The binder, an antibody Fv, covers a patch of DNA-directed RNA polymerase subunit Rpo5 made up of a short helical stretch, several strand and loop residues, and the tail of the sequence shown. Structures and binding effects alike come from computation, and none has been tested experimentally.

Target: MKISSHEMVPTHEIIPREEIPLLLEKYSIKMQQFPKLLDTDPLVLEIGATPGDVVKITRMSPTAGESTYYRLVIATSL

Starting binder: VH: EVQLVESGGGLVQPKGSLKLSCAASGFTFSDYAMNWVRQAPGKGLEWVARIRIKSLNYATYYADSVKDRFTISRDDSQSMLYLQMNNLKTEDTAMYYCVRDAEIEERDELLIVLEYWGQGTLVTVSA VL: DIQMTQSTSSLSASLGDRVTISCRASQDIVDLLNWYQQKPDGTVKVLIYYASNRLSGVPSRFSGSGSGTDYSLTISNLEQEDIATYFCQQTLSLPLTFGGGTKLEIK

The predicted pose of the binder on its target:
């Protein structure tokens, strides 16, 4: 069954590269603190993200509402 | 043992074309992403292009300096890598290396490491 | 694109010395950095991957360190065979980019 059509499936968007420093400053974090997302991940391929992109993930929960987190796309050897 | 043998280099005039070949042996060619890396005389290394495996639709990537002029391709049945170079410029003069990735996994990541290099083929672009 | 800078283009040292070659990235590359050795005859060998891991067969006198934007290759107890040009290379994103190289010579 395809989960992507369900309302609880998170949305994904690519953060413009020039906005990444602002994001790091806003949350007082470093690039290495982002969880990684391999460039072979089907999601990365679907949204057209490339290595070095930061992907914003917005997840809706029936009880907690909207939550947002980020992943760093990295290049792989395949 | 892994072997990569480049050929097809030579002297060509500006705006000309040249096709480089790389014959691979000693490993299952279709399992690996492949690269071209170049080095202009007396200069540093410059990555040129990369082509991924079949399961990733043979996706290709290029350095900005060669984008839209060079085309990387592969023939897995013959274990061959190619670089079609069009509209050549004097700054394309370089030794061109065929390069295979290492198979290294670290921290749950499949790392790109340019491990196996051929001996290179010289391309000279001169009026 | 991520720019890689090796501020020292040439370095002279004596046999037995400890030398350090620096590399700086234009952005945080999260340790996704490799070091390559190119011998005078043109042959290229990878020494270090993921900033600090030696490949099999690389002498232990080679070590990599650093994080974020600043990385170093250290060669302890310098030997004649270490005469080469050393390149750093980021592997976070495509296009892959190399530093300009540091040529190591023996005094």
């Amino acid at each position: 069954m395809k989960i992507s059509s369900h309302e609880m499936v998170p949305t994904h968007e690519i953060i413009p590269r020039e906005e990444i420093p602002l994001l790091l400053e806003k949350y007082s974090i470093k690039m290495q603190q982002f969880p990684k997302l391999l460039d072979t991940d089907p999601l990365v391929l679907e949204i057209g993200a490339t290595p070095g992109d930061v992907v914003k993930i917005t997840r809706m929960s029936p009880t907690a509402g909207e939550s947002t987190y980020y992943r760093l796309v990295i290049a792989t050897s395949l | 043992e892994v072997q990569l043998v480049e050929s097809g280099g030579g002297l060509v005039q500006p705006k000309g074309s040249l096709k480089l070949s790389c014959a691979a042996s000693g490993f299952t060619f279709s399992d690996y992403a492949m690269n071209w890396v170049r080095q202009a005389p007396g200069k540093g290394l410059e990555w040129v292009a990369r082509i991924r495996i079949k399961s990733l639709n043979y996706a290709t990537y290029y350095a900005d300096s060669v984008k839209d002029r060079f085309t990387i391709s592969r023939d897995d049945s013959q274990s061959m890598l190619y670089l079609q170079m069009n509209n050549l410029k004097t700054e394309d003069t370089a030794m061109y290396y065929c390069v295979r990735d290492a198979e290294i996994e670290e921290r749950d990541e499949l790392l790109i490491v340019l491990e196996y290099w051929g001996q290179g083929t010289l391309v000279t672009v001169s009026a | 694109d991520i720019q890689m800078t090796q501020s020292t283009s040439s370095l002279s040292a004596s046999l037995g010395d400890r030398v350090t070659i620096s590399c700086r990235a234009s952005q945080d590359i999260v340790d996704l950095l490799n070091w390559y050795q190119q011998k005078p005859d043109g042959t290229v060998k990878v020494l270090i991957y993921y900033a600090s891991n030696r490949l099999s067969g690389v002498p232990s006198r080679f070590s990599g360190s650093g994080s974020g934007t600043d990385y170093s290759l250290t060669i302890s107890n310098l030997e004649q065979e270490d005469i080469a040009t050393y390149f750093c290379q980021q592997t976070l994103s495509l296009p892959l980019t190399f530093g300009g190289g540091t040529k190591l010579e023996i005094k």

HC and LC mark the binder's heavy and light chains, each numbered sequentially; residues without either label belong to the target. Each candidate is built on the baseline, the best design so far, and compared with it.

## Candidate 1

Are HC R50Y, HC L110I, LC L32A and LC L94V together likely to strengthen binding? No, they probably weaken it, and the baseline stays.

In the baseline, HC Arg50 hydrogen-bonds to the backbone of Thr76 and Ser77, HC Leu110 pairs backbones with Ser77, LC Leu32 rests on Ile74, and LC Leu94 grazes Pro51. The candidate cannot be placed reliably on the target, so the cause is unresolved.

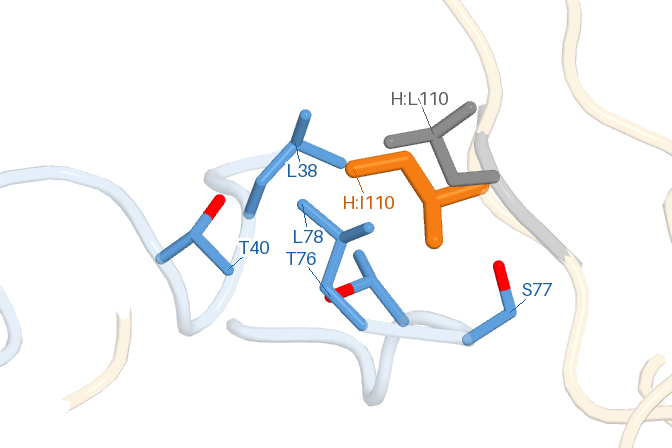
HC L110I is overlaid on the baseline pose near Thr76, Ser77 and Leu78, with the old side chain gray, the new one orange and target residues blue. In every panel, a dashed line is a polar contact in that particular model; some don't hold up in repeat predictions, and the text doesn't count them.

## Candidate 2

Where does HC E109W land relative to the baseline in predicted binding? Far above it, and it becomes the baseline.

In CDR-H3, HC Glu109 touches only Ile74, whereas tryptophan spreads across Lys36, Leu38, Ile74 and Thr76. This largely nonpolar surface plausibly suits a hydrophobic side chain better than a carboxylate, which is costly to strip of water.

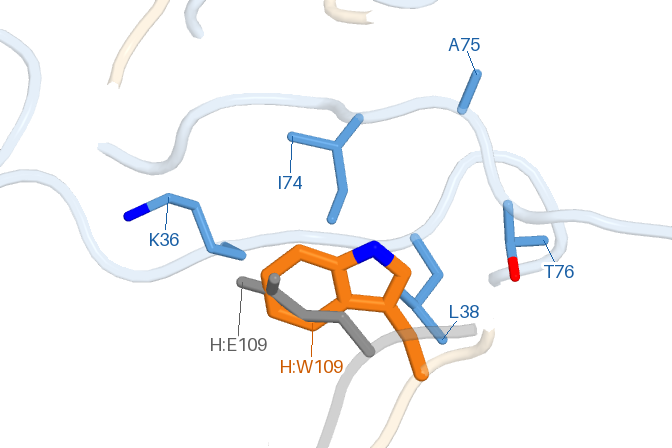
HC E109W is shown with Lys36, Leu38, Ile74 and Thr76.

## Candidate 3

Is HC R52F predicted to make the binder less effective? Yes, much less, so it is dropped.

HC Arg52, in CDR-H2, forms a salt bridge with Asp39 and a hydrogen bond to the Thr76 backbone. Phenylalanine can supply neither, which may explain why no dependable binding arrangement emerges.

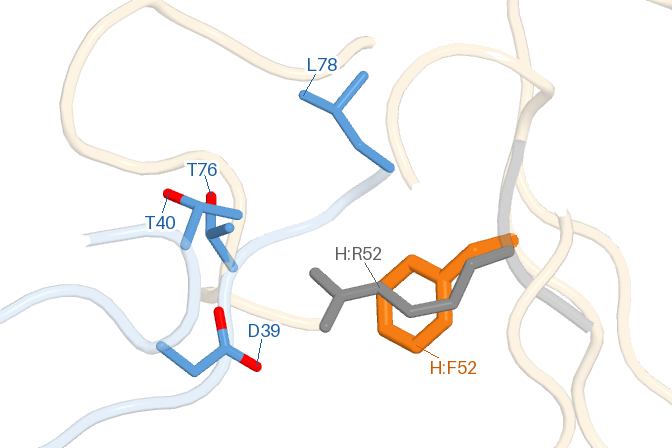
HC R52F is superimposed on the baseline pose beside Asp39 and Thr76.

## Candidate 4

Do HC L110P and LC L94Y compromise modeled recognition of the target? No, recognition improves, and both are carried forward.

HC Pro110 gives up leucine's packing on Leu78 but keeps the backbone bond with Ser77 and lies against Thr76. LC Tyr94, in CDR-L3, reaches Pro51, where leucine has no lasting contact. Proline may stiffen CDR-H3 and tyrosine may add useful packing, but their contributions cannot be separated.

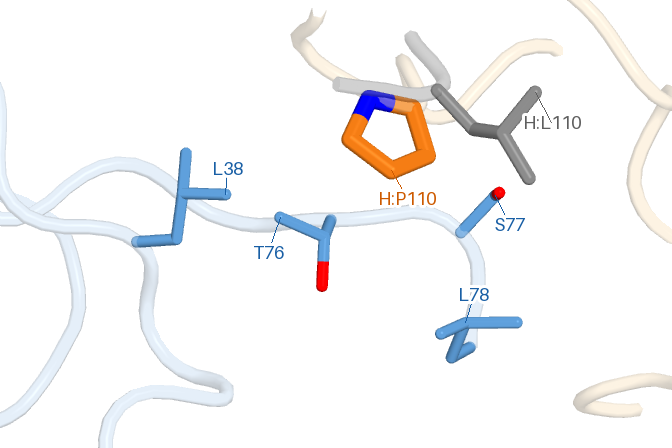
HC L110P is shown beside Thr76, Ser77 and Leu78.

## Candidate 5

Would HC D31Q and HC A102V be expected to hurt binding? No, they are essentially neutral, and neither is kept.

Before and after, HC position 31 in CDR-H1 only brushes Leu78, and HC position 102 in CDR-H3 only brushes Ser77. Both seem too peripheral to matter much here. A new backbone bond between HC Ile53 and Leu78 brings no net gain.

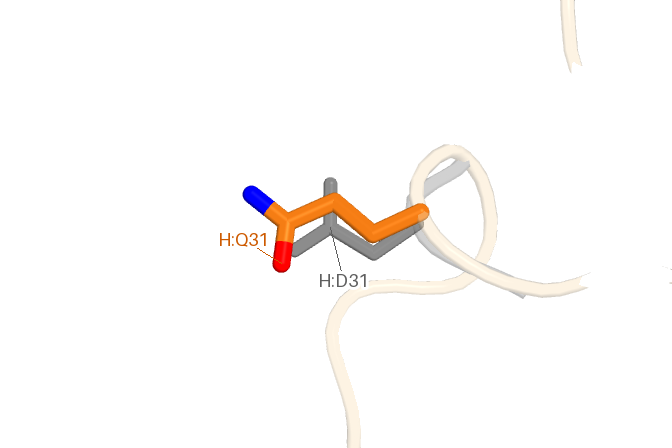
HC D31Q is shown, with no target residue near enough to draw.

## Candidate 6

How does the candidate with HC W109L and HC P110L compare with the baseline in predicted affinity? It matches closely, so the baseline stands.

HC Leu109 keeps Lys36 but loses Leu38 and Ile74, while HC Leu110 regains Leu78 and preserves the Ser77 backbone bond. The changes may offset each other, or nonpolar character at HC position 109 may matter more than ring size.

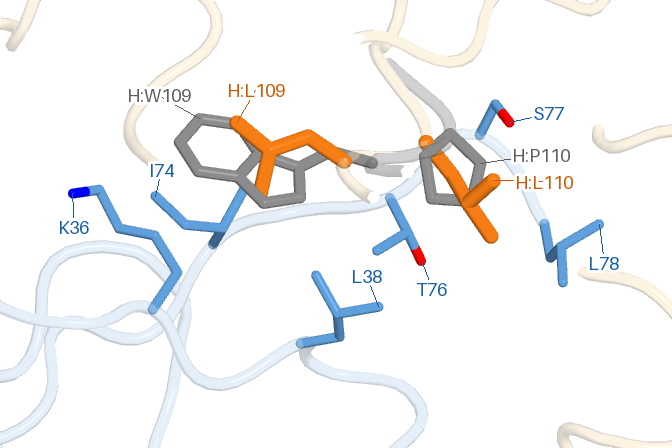
HC W109L and HC P110L are shown with Lys36, Leu38, Ile74 and Leu78.

## Candidate 7

Are LC V30G and LC L32M likely to strengthen binding? No, the pair is probably neutral and is set aside.

In CDR-L1, glycine surrenders valine's packing on Met31, Gln32 and Leu72, while methionine sits more firmly on Ile74 than leucine does. LC Asp28 and LC Asp31 also pick up contacts, perhaps making up for the missing valine.

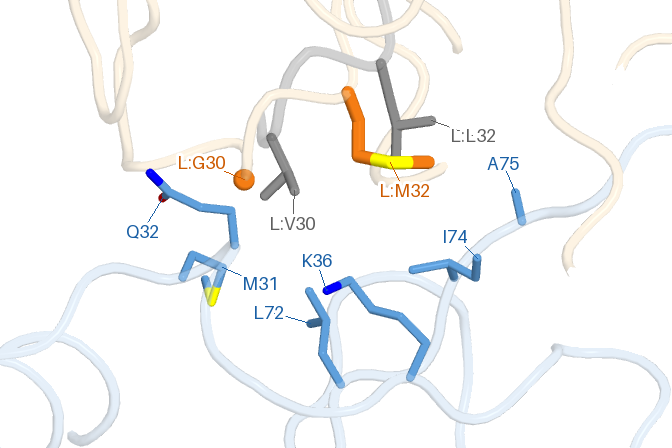
LC V30G and LC L32M are shown near Met31, Gln32, Leu72 and Ile74.

## Candidate 8

Where does HC R52N fall relative to the baseline in modeled binding? Far below it, and the arginine stays.

HC Arg52 bridges to Asp39 and hydrogen-bonds to Thr76 and the Leu78 backbone. Short, uncharged asparagine merely skims Thr40, Ser77 and Leu78. In this setting, the other contacts apparently cannot make up for that lost polar network.

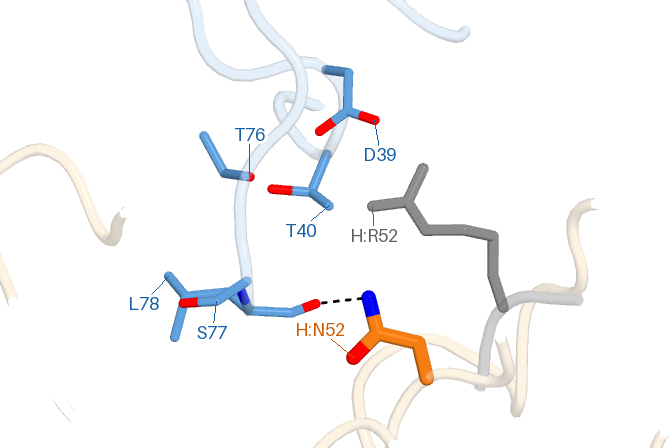
HC R52N is shown with Asp39, Thr76, Ser77 and Leu78.

## Candidate 9

Are HC L111I and LC L32I predicted to make the binder less effective? Yes, so neither is adopted.

HC position 111 in CDR-H3 stays marginal with either side chain, and LC Ile32 packs more closely on Ile74 than leucine does. Elsewhere, LC Leu92 trades Gly52 and Leu72 for Ile74 and Ala75, and HC Asp101 leaves Ser77. These mixed shifts do not clearly explain the decline.

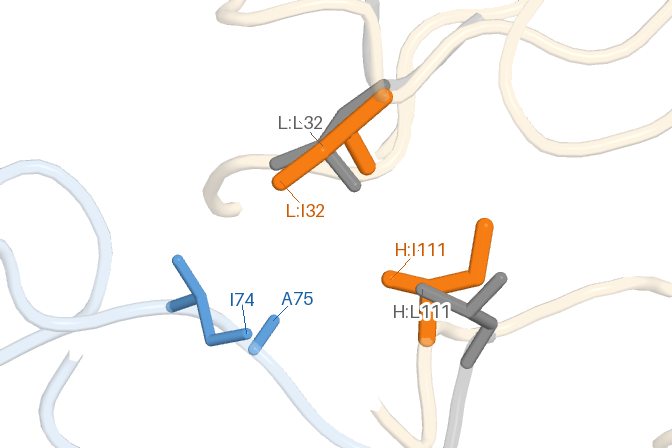
HC L111I and LC L32I are shown beside Ile74 and Ala75.

## Candidate 10

Do HC R52N, HC D101E, LC L92F and LC S93V compromise predicted recognition? No, recognition improves, and all four enter the baseline.

The Asp39 salt bridge disappears, but HC Asn52 now hydrogen-bonds to the Ser77 backbone. In CDR-H3, the longer HC Glu101 bonds to Ser77, where aspartate only packs. LC Phe92 adds Ile74 and a backbone bond with Ala75 to leucine's contacts with Gly52 and Leu72. LC Val93 settles on Pro51, which serine barely reaches, and LC Tyr94 shifts from Pro51 to Ala75.

Since HC R52N alone is strongly unfavorable, its companions probably compensate for it or help it find a new partner.

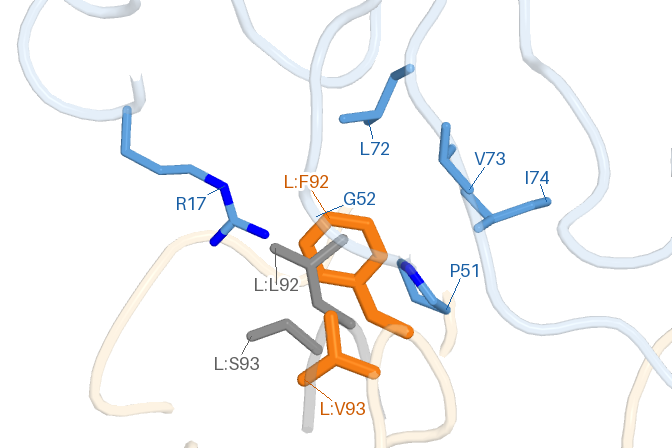
LC L92F and LC S93V are shown with Pro51, Gly52, Leu72 and Ile74.

## Candidate 11

Would HC E101L be expected to hurt binding? Yes, binding suffers, and the glutamate is retained.

Leucine touches Ser77 but cannot hydrogen-bond through its side chain, and HC Asn52 loses its own bond to Ser77 too. A polar partner seems to suit this serine better.

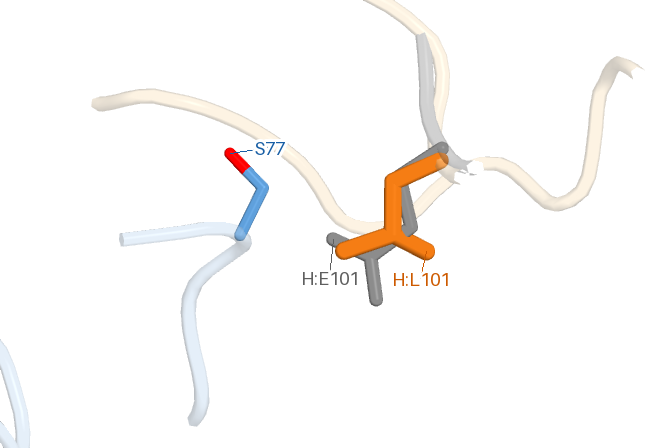
HC E101L is shown next to Ser77.

## Candidate 12

How does the candidate with LC L32F and LC V93F compare in predicted affinity? It falls short of the baseline, which is unchanged.

LC Phe32 contacts Ile74 just as leucine does, while LC Phe93 lies on Gly52 instead of Pro51. LC Phe92 loses its backbone bond with Ala75, suggesting that the added bulk disturbs the fit of CDR-L3.

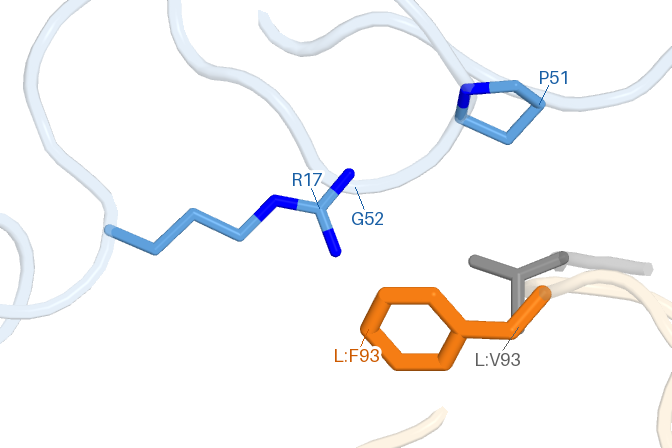
LC V93F is shown near Pro51 and Gly52.

## Candidate 13

Are HC A33I, HC P110A, LC T91I and LC F92L likely to strengthen binding? No, they probably weaken it greatly, and all are discarded.

HC Ala33 and LC Thr91, which lightly touch the target's tail, become bulkier. HC Pro110 and LC Phe92, which pair backbones with Ser77 and Ala75, become smaller. Crowding or lost support could be responsible, but the modeled complex is too uncertain to tell.

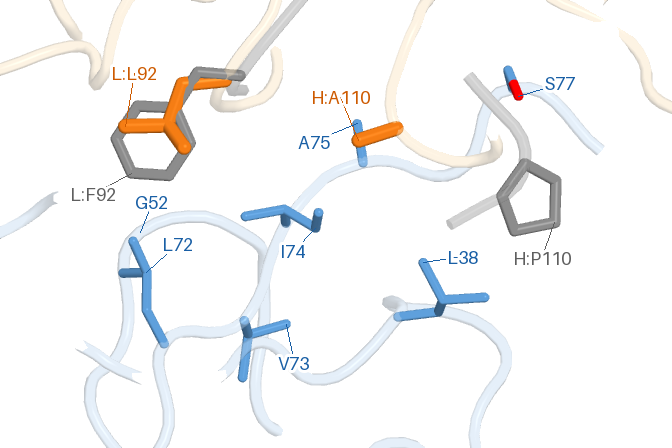
LC F92L and HC P110A are shown with Leu72, Ile74, Ala75 and Ser77.

## Candidate 14

Where does the candidate with HC A102M, HC P110E, LC D31S and LC T91E land in predicted binding? Far below the baseline, which remains in place.

In the baseline, HC Pro110 bonds to Ser77, LC Asp31 and LC Thr91 graze Gln32 and Ala75, and HC Ala102 has no regular partner. Two new carboxylates near the tail could be hard to bury, though without a trustworthy pose this is conjecture.

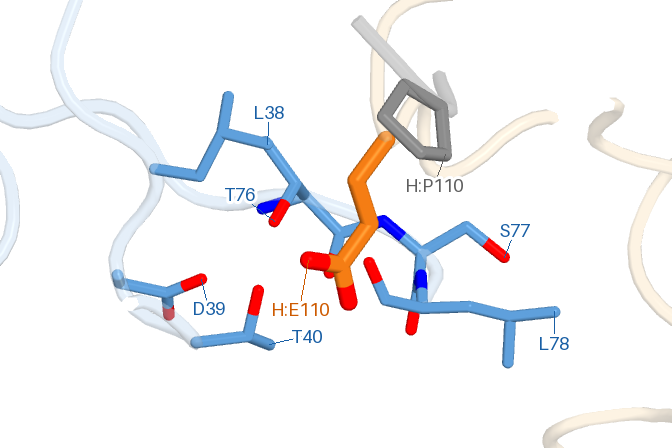
HC P110E is laid over the baseline pose near Leu38, Thr76 and Ser77.

## Candidate 15

Are LC D28S and LC L32S predicted to make the binder less effective? Yes, and both are left out.

LC Asp28 packs on Met31 and LC Leu32 on Ile74. The first serine only skims Met31 and Gln32, and the second makes no steady contact, so CDR-L1 probably loses useful packing.

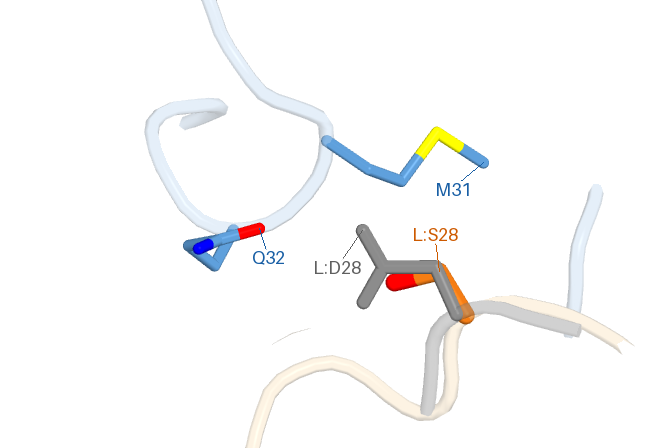
LC D28S is shown beside Met31 and Gln32.

## What the target favors

The best design overall is candidate 10, predicted to bind far better than the start. It carries HC R52N, D101E, E109W and L110P, with LC L92F, S93V and L94Y.

Final binder: VH: EVQLVESGGGLVQPKGSLKLSCAASGFTFSDYAMNWVRQAPGKGLEWVARINIKSLNYATYYADSVKDRFTISRDDSQSMLYLQMNNLKTEDTAMYYCVREAEIEERDWPLIVLEYWGQGTLVTVSA VL: DIQMTQSTSSLSASLGDRVTISCRASQDIVDLLNWYQQKPDGTVKVLIYYASNRLSGVPSRFSGSGSGTDYSLTISNLEQEDIATYFCQQTFVYPLTFGGGTKLEIK

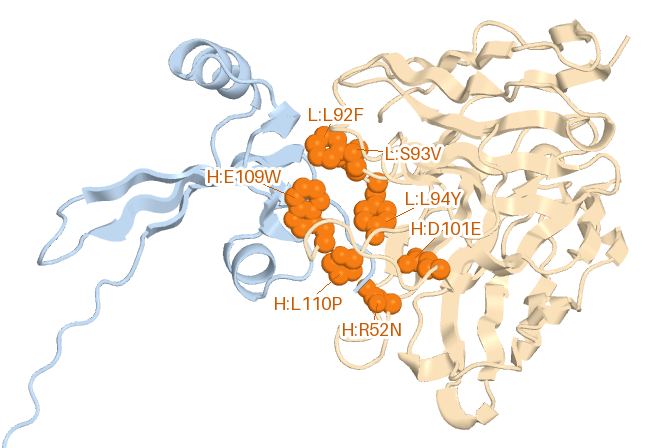
The final complex is shown with the target pale blue, the binder pale orange and the side chains that differ from the start as orange spheres.

The predictions favor hydrogen bonds along the target's tail: HC Arg50 to Thr76 and Ser77, HC Asn52 and HC Glu101 to Ser77, and backbone pairing of HC position 110 (proline or leucine) with Ser77 and LC Phe92 with Ala75.

Around these bonds, they favor nonpolar packing. HC Trp109, the clearest single gain, covers Lys36, Leu38 and Ile74. LC Phe92 and LC Leu32 share Ile74, LC Val93 meets Pro51, and HC Ile53 and HC Leu56 rest on Leu78.

They disfavor glutamate at HC position 109, leucine at HC position 101, and replacing HC Arg52 without supporting substitutions. With less certainty, since these come only in combinations, they also disfavor phenylalanines at LC positions 32 and 93, serines at LC positions 28 and 32, and new negative charges at HC position 110 and LC position 91.